The surface that this minibinder covered on its target, an (S)-ureidoglycine aminohydrolase cupin domain-containing protein from Micrococcales, was a stretch of strands and loops where acidic side chains lay among nonpolar patches. Every complex described here was modelled, and every binding outcome was a prediction drawn from those models rather than a measurement.

Target sequence: MAHTETPAHLAAGAVTDTLALELPLEQLPAEEVRAGAPRAGATDIDAGPGLELGVWEMTEGTAVDVEADECFVVLRGSATVTIFSDGDEPDAVLELGPGSLGRLAAGMRTEWVIHEDLRKVYILPVG

Starting binder, 65 residues: EELEAMLERLRSMSEEERRKFFNKVKRYKYSIYRAKGEEKEKGRKRYLLFWKVVMLYYEERKEKQ

Backbone model:
Amino acid sequence: MAHTETPAHLAAGAVTDTLALELPLEQLPAEEVRAGAPRAGATDIDAGPGLELGVWEMTEGTAVDVEADECFVVLRGSATVTIFSDGDEPDAVLELGPGSLGRLAAGMRTEWVIHEDLRKVYILPVG
Amino acid sequence: EELEAMLERLRSMSEEERRKFFNKVKRYKYSIYRAKGEEKEKGRKRYLLFWKVVMLYYEERKEKQ
């Protein structure tokens, strides 16, 4: 029995309700967690070549990550994201809520403090 | 051993190679959420190794400034 789910296909001319997508959530590995017991999940949406598109959700709690070049739009929830400086500059702090359009760059080290379960659409370059 | 080898690989990359590497790793992390069983556990372990290596890489660069 195959254990890898095929990404949902989004045909040209179609729409999907990203808020209604079912996302199985799982406990984040302890090494990534800094507070609480957040769960997270993601699913890809196959919309053709050239990009990785998907939906991600994380429940209340705090976790760290290393980012890619990514744009995202927050659909629901709220978070405070810290981007740690690797130089003399102060850390950047982002306050996210529904409608926030964000951009992350490869190598950014981040801390996500989720205040209300947050769901986002993400877009990454392919290649 | 694997950690040190991966760290050395990261040190030797150009900025463009490192950017592409980080993008590949994040796509991999997103895919792990959909994986099941042994593949998920293997993927989680590999991502945590990458995460640790990246933290060490940037920590040493910060110290050299």
């Amino acid at each position: 029995m195959a254990h890898t789910e095929t990404p949902a296909h989004l045909a040209a001319g179609a729409v999907t309700d990203t808020l209604a997508l079912e996302l199985p959530l799982e406990q984040l590995p302890a090494e990534e967690v800094r507070a609480g017991a957040p769960r997270a999940g993601a699913t890809d949406i196959d919309a053709g070549p050239g990009l990785e598109l998907g939906v991600w959700e994380m429940t209340e709690g705090t976790a760290v990550d290393v980012e890619a070049d990514e744009c995202f739009v927050v659909l629901r929830g709220s978070a405070t994201v810290t981007i740690f400086s690797d130089g003399d500059e102060p850390d950047a702090v982002l306050e996210l809520g529904p409608g926030s359009l964000g951009r992350l760059a490869a190598g950014m080290r981040t801390e996500w403090v989720i205040h209300e379960d947050l769901r986002k659409v993400y877009i990454l370059p392919v290649g | 051993e694997e950690l040190e080898a991966m760290l050395e690989r990261l040190r030797s990359m150009s900025e463009e190679e490192r950017r592409k590497f980080f993008n590949k790793v994040k796509r991999y992390k997103y895919s792990i959420y959909r994986a099941k069983g042994e593949e998920k556990e293997k993927g989680r372990k590999r991502y945590l190794l990458f995460w640790k290596v990246v933290m060490l890489y940037y920590e040493e660069r910060k110290e050299k400034q």

The binder met the target mainly through its second and third helices. Its basic residues, including Arg19, Lys26 and Lys29, paired with target carboxylates, while its Tyr30, Tyr33 and Trp51 rested on the target's strands. This design was the first running best.

With Y30W + R34Y + M55V, predicted affinity fell sharply. Binder Tyr30 had lain against target Trp56, Tyr122 and Leu124 and hydrogen-bonded to Glu70 and Lys120. Tryptophan, bulkier and without a hydroxyl, lost those bonds and lay toward target Ala40 to Ala42. Tyrosine at 34 gave up a salt bridge to target Asp44, and valine at 55 no longer reached target Arg109. Any of these losses could have contributed.

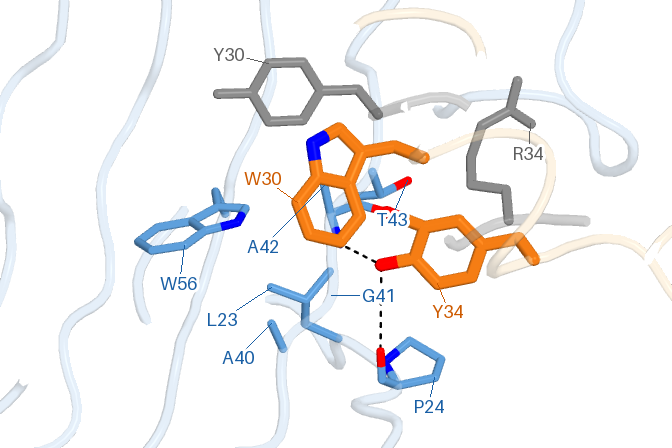
Y30W + R34Y, with old side chains in gray, new ones in orange, and target residues including Ala42, Thr43 and Trp56 in blue. Each close-up shows one of several predicted models, with close polar atoms joined by dashes; the description keeps to bonds found in a majority of the models.

V25K + Y33F left predicted affinity about level, and the starting design stayed. Neither valine nor lysine at 25 held a steady contact. Phenylalanine at 33 lost the tyrosine's hydrogen bond to target Trp56, but remained over Ala40 to Ala42 and reached Glu26 and Leu28, suggesting that the hydroxyl was dispensable.

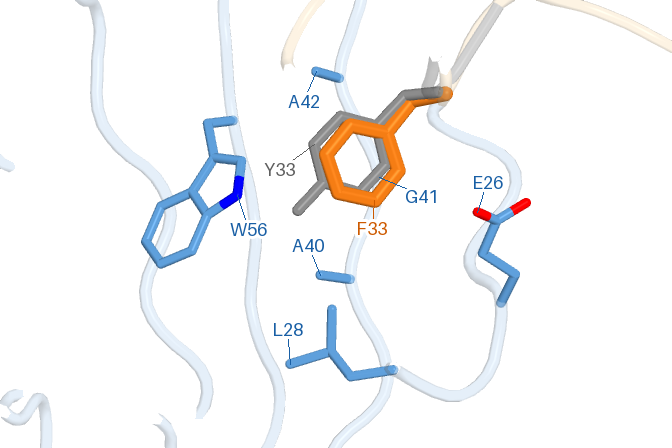
Y33F beside target Glu26, Leu28, Ala40 to Ala42 and Trp56.

The modelled interface deteriorated under R19N + R34F + M55W. Removing the binder's arginines broke salt bridges to target Asp69 and Asp44. Phenylalanine at 34 lay along target Ala42 to Asp44, and tryptophan at 55 added contact with target Val64 and Phe84, but the extra nonpolar surface apparently did not repay the lost charge pairing.

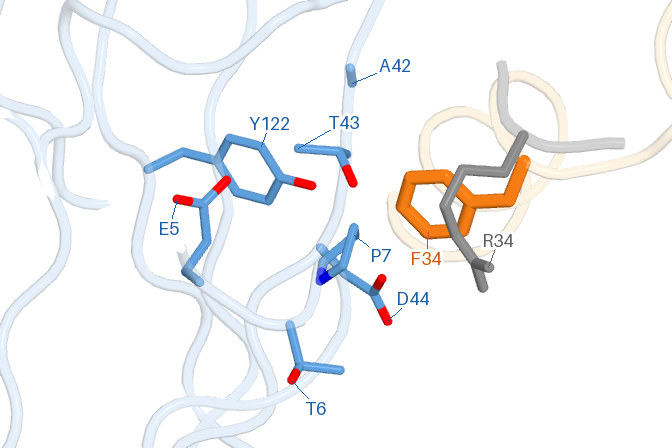
R34F with target Ala42, Thr43 and Asp44.

R19E + K36Y + Y58R brought a large fall in predicted affinity. Glutamate at 19 placed an acid where arginine had paired with target Asp69. Tyrosine at 36 traded a salt bridge with target Glu5 for contact with His3 and Thr4. Arginine at 58 gained a salt bridge to target Asp86, though close to the like charge of Arg109. These effects could not be separated.

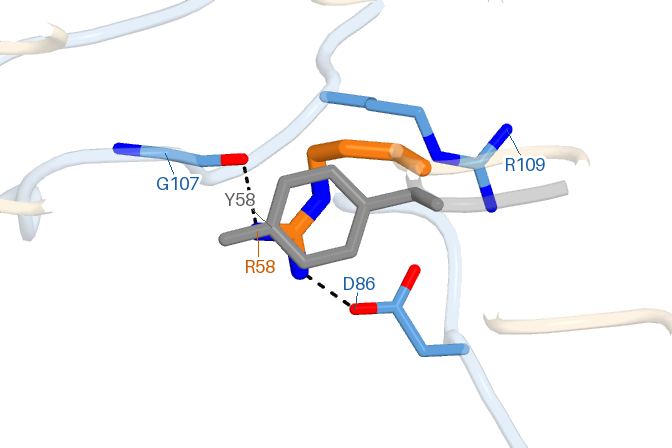
Y58R among target Asp86, Gly107 and Arg109.

Predicted affinity rose with Y33F + R34Q + W51F, and this variant became the running best. Binder Phe33 still covered target Ala40 to Ala42, while glutamine at 34 exchanged the salt bridge to target Asp44 for a hydrogen bond to Thr43. The smaller ring at 51 kept target Val64 and Val66 and met Glu32. Since Y33F had appeared in a neutral variant, the other replacements were likelier sources of the gain, although neither was isolated.

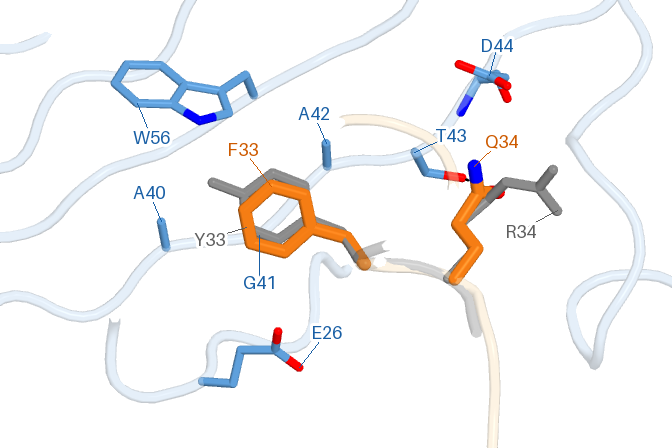
Y33F + R34Q near target Glu26, Ala40 to Asp44 and Trp56.

On this new background, Q34W + K40H made the modelled interface deteriorate badly. Tryptophan bonded to the backbone of target Ala42 but lost glutamine's hydrogen bond to Thr43. Histidine, usually uncharged, offered target Glu26 a hydrogen bond in place of lysine's salt bridge. A large ring at a polar site and weaker charge attraction were both plausible costs.

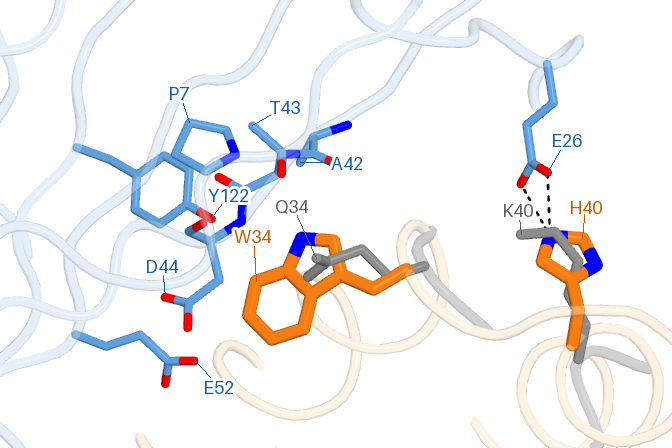
Q34W + K40H with target Glu26, Ala42, Thr43 and Asp44.

K26L + R27G + E59Y lowered predicted affinity. Leucine could not reproduce the salt bridges from binder Lys26 to target Asp65 and Glu67. Glycine at 27 lost the arginine's pairing with target Glu52 and its bond to the Pro125 backbone, and may also have loosened the helix. Position 59 had no lasting contact with either side chain.

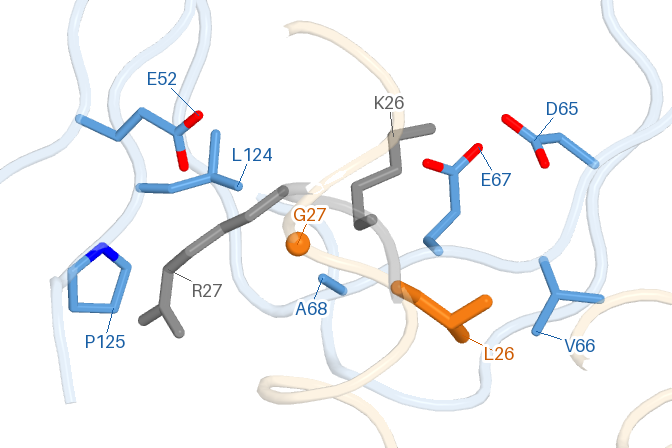
K26L + R27G near target Glu52, Asp65, Glu67 and Pro125.

The modelled interface improved with V54A + Y58R + K62A, all of which were carried forward. Binder Arg58 formed a salt bridge with target Asp86, bonded to the Gly107 backbone and lay against Val66, despite the nearby Arg109. Alanine at 54 still reached target Val66, and alanine at 62 removed a scarcely engaged lysine. When Y58R had appeared earlier, that lysine had sat close to target Arg109, so its removal may have eased the crowding of positive charges.

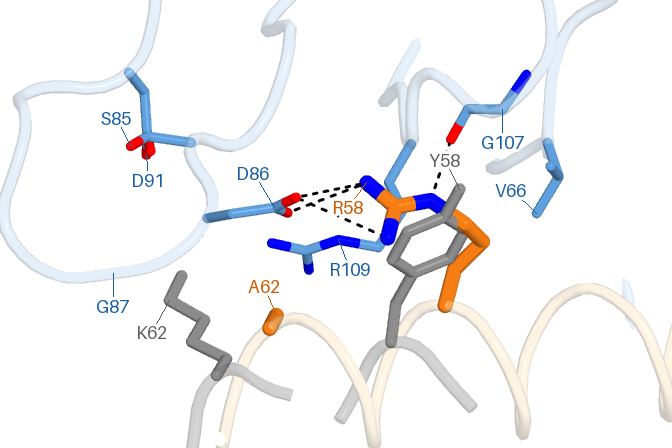
Y58R + K62A beside target Val66, Asp86, Gly107 and Arg109.

V25K + L48S raised predicted affinity and gave the next running best. Binder Lys25 now paired with target Asp65, leaned on Val66 and bonded to its backbone. Serine at 48 replaced leucine's contact with target Pro29 and Glu31 by a hydrogen bond to Glu31, a natural match for a carboxylate. The same V25K had found no steady partner earlier, so its role seemed to depend on the surrounding sequence.

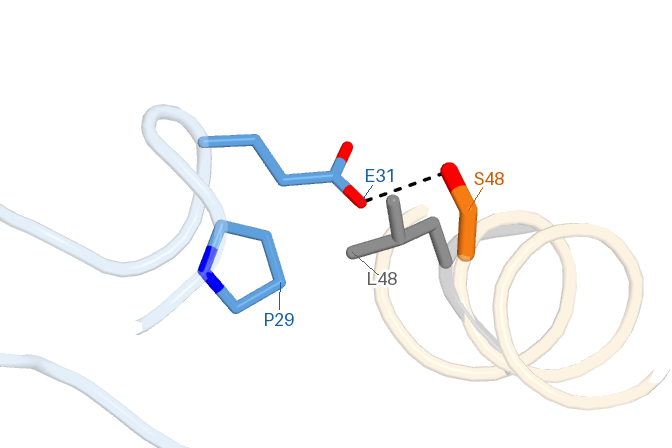
L48S with target Pro29 and Glu31.

After F22I + F51P + K52G, predicted affinity dropped steeply. Isoleucine at 22 kept target Val66 but lost Ala106 and Gly107, and proline at 51 surrendered the ring's contacts with target Glu31, Glu32 and Val64. Proline beside glycine probably destabilized the third helix. The binder also shifted on the target, and its Lys25 no longer paired with target Asp65.

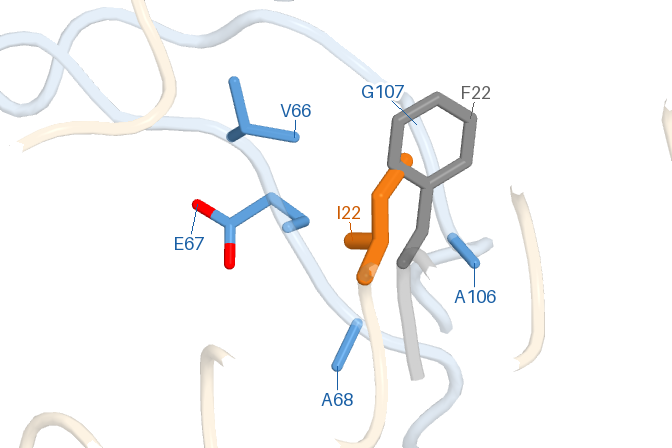
F22I near target Val66, Ala106 and Gly107.

F22Y + R27A + K36S made little difference to predicted affinity and was not kept. Tyrosine at 22 met the same target residues as phenylalanine. Alanine at 27 lost the bond to the backbone of target Pro125, and serine at 36 lost the salt bridge to target Glu5. Those interactions apparently mattered little, unless the tyrosine offset their loss.

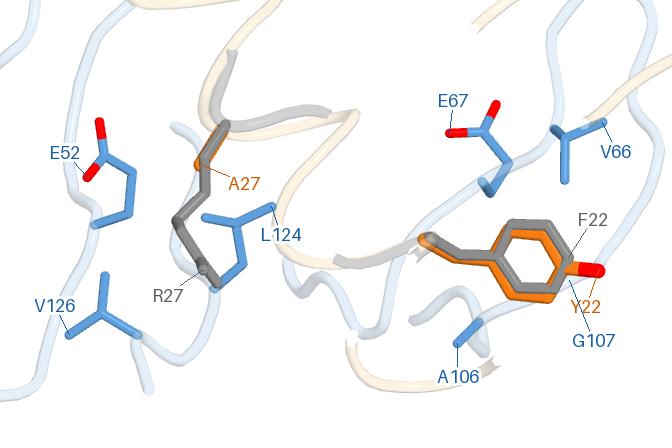
F22Y + R27A with target Glu52, Val66, Ala106, Gly107 and Leu124.

Predicted affinity fell with K25A + A35M + R44K. Alanine at 25 lost the lysine's hold on target Asp65 and Val66. Position 35 still had no steady partner, and lysine at 44 preserved the salt bridge to target Glu26. The contacts therefore pointed toward the loss of binder Lys25, although the variant did not test it alone.

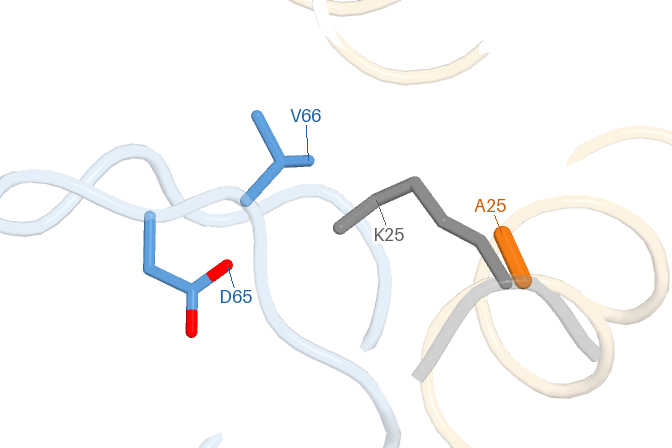
K25A beside target Asp65 and Val66.

Under F22Y + L49I, the modelled interface held steady and the running best remained in place. The ring at 22 again covered target Val66, Ala106 and Gly107, with no hydrogen bond to the target from its added hydroxyl. Neither side chain at 49 engaged the target consistently. Tyrosine and phenylalanine thus looked interchangeable at 22.

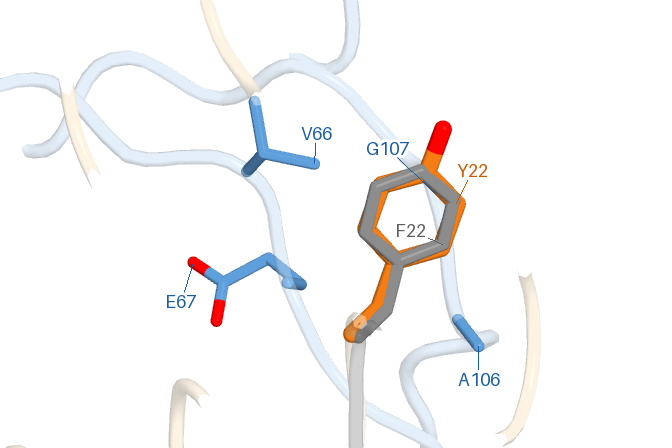
F22Y among target Val66, Glu67, Ala106 and Gly107.

K36I + F51M + M55K caused the modelled interface to deteriorate. Methionine at 51 touched target Asp65 instead of Glu31, Glu32 and Val64. Lysine at 55 left the nonpolar patch of target Val64 and Val66 and brought its charge near the target's Arg34. Isoleucine at 36 lost the salt bridge to target Glu5, but that loss had been tolerated before, making the third-helix replacements the likelier cause.

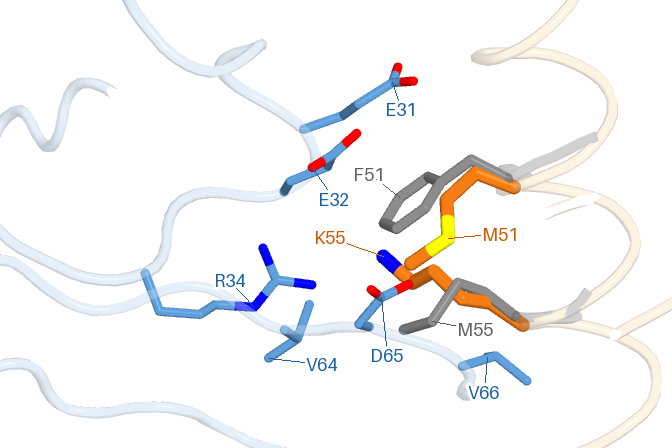
F51M + M55K near target Glu31, Glu32, Arg34 and Val64 to Val66.

With F33Y + Q34Y + A54M, predicted affinity fell far below that of the running best. Binder Gln34 had been hydrogen-bonding to target Thr43 and Asp44, whereas tyrosine rested on target Pro7. Tyrosine at 33 lost target Leu28, and methionine at 54 kept target Val66. Elsewhere, binder Lys26 lost its salt bridges to target Asp65 and Glu67, suggesting that the added bulk disturbed more than its immediate neighbours.

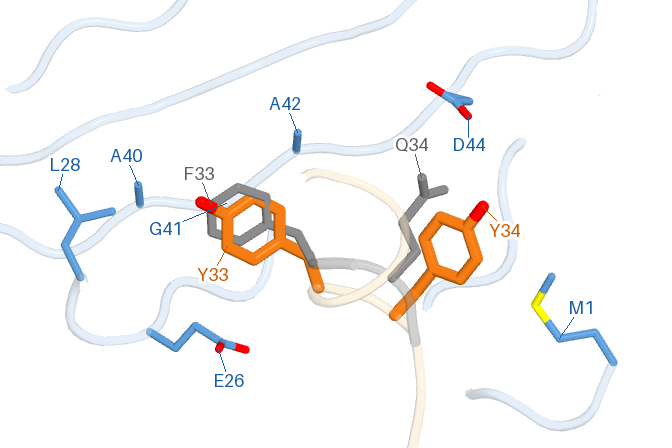
F33Y + Q34Y with target Glu26, Leu28, Ala40 to Ala42 and Asp44.

The modelled interface deteriorated greatly with N23Q + R27N + E39S. The longer glutamine at 23 kept a bond to the backbone of target Asp69 but lost the one to its side chain. Asparagine at 27 let go of target Glu52 and Pro125, and serine at 39 of target Thr4. The binder settled differently, separating its Lys26 from target Asp65 and Glu67. Because alanine had been tolerated at 27, losing that arginine seemed an insufficient explanation.

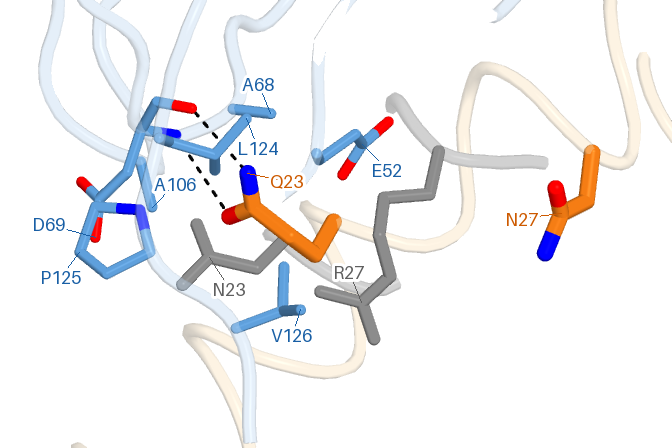
N23Q + R27N beside target Glu52, Ala68, Asp69 and Pro125.

K26R + M55P sent predicted affinity sharply down. Binder Lys26 had paired with target Asp65, Glu67 and Glu70, but arginine, despite its equal charge, kept only Glu70 of these. Binder Tyr30 lost its own bond to that glutamate. Proline at 55 merely grazed target Val66 and probably strained the helix, so the fall could not be assigned to arginine alone.

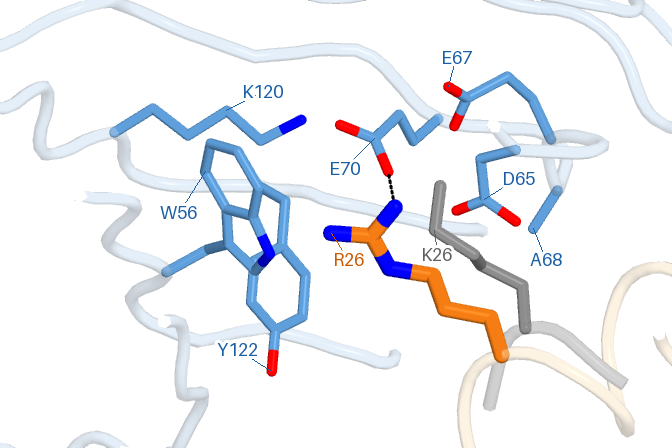
K26R among target Asp65, Glu67, Ala68, Glu70 and Lys120.

For K25R + K40R + S48T, predicted affinity declined. The arginines preserved the salt bridges to target Asp65 and Glu26, although the one at 25 no longer lay against target Val66. Threonine at 48 touched target Glu31 without serine's hydrogen bond. Binder Lys26 also lost target Asp65, and binder Gln34 its bond to target Thr43, so even conservative replacements appeared to unsettle the polar contacts.

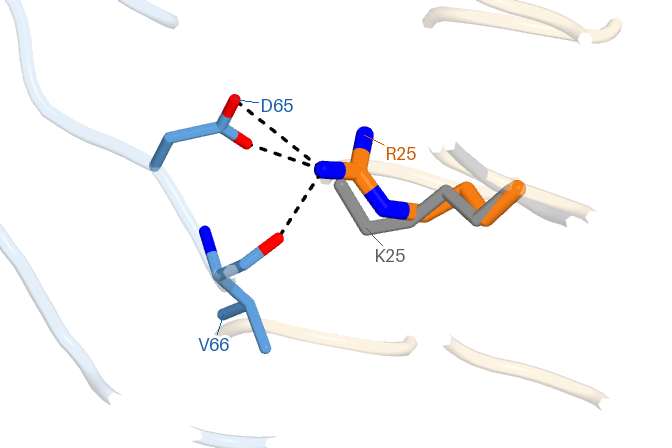
K25R with target Asp65 and Val66.

The best design overall carried V25K + Y33F + R34Q + L48S + W51F + V54A + Y58R + K62A. Its predicted affinity was far above that of the starting design, and its interface was modelled with confidence.

Final sequence: EELEAMLERLRSMSEEERRKFFNKKKRYKYSIFQAKGEEKEKGRKRYSLFFKVAMLYREERAEKQ

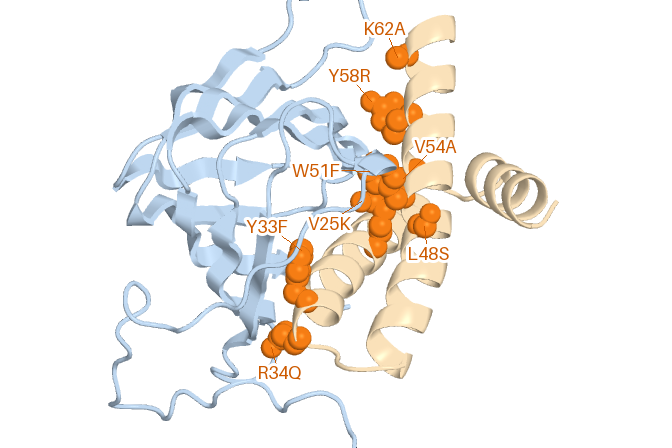
The whole final complex, with the target in pale blue, the binder in pale orange and the side chains that differ from the start as orange spheres.

The predictions favored a binder whose second helix answered the target's acids with well-placed positive charge: lysines at 25, 26 and 29 facing the group of target Glu32, Asp65, Glu67 and Glu70, and arginine at 19 facing target Asp69. They also favored amides at binder 23 and 34, with asparagine bonding to target Asp69 and glutamine to target Thr43 and Asp44. Aromatic rings completed this helix: phenylalanine or tyrosine at 22, tyrosine at 30 reaching target Glu70 and Lys120, and phenylalanine at 33 over target Ala40 to Ala42.

On the third helix, the predictions favored binder Phe51, Ala54 and Met55 around target Val64 and Val66, flanked by basic residues at 40 and 44 for target Glu26, serine at 48 for target Glu31 and arginine at 58 for target Asp86, with alanine at 62. Binder Arg27 and Lys36 appeared more expendable. Because replacements always came in groups, these preferences remained inferences. The predictions argued against aromatic rings at 34, proline or glycine within the helices, a positive charge at 55, and removing the positive charge at 19, 25 or 26.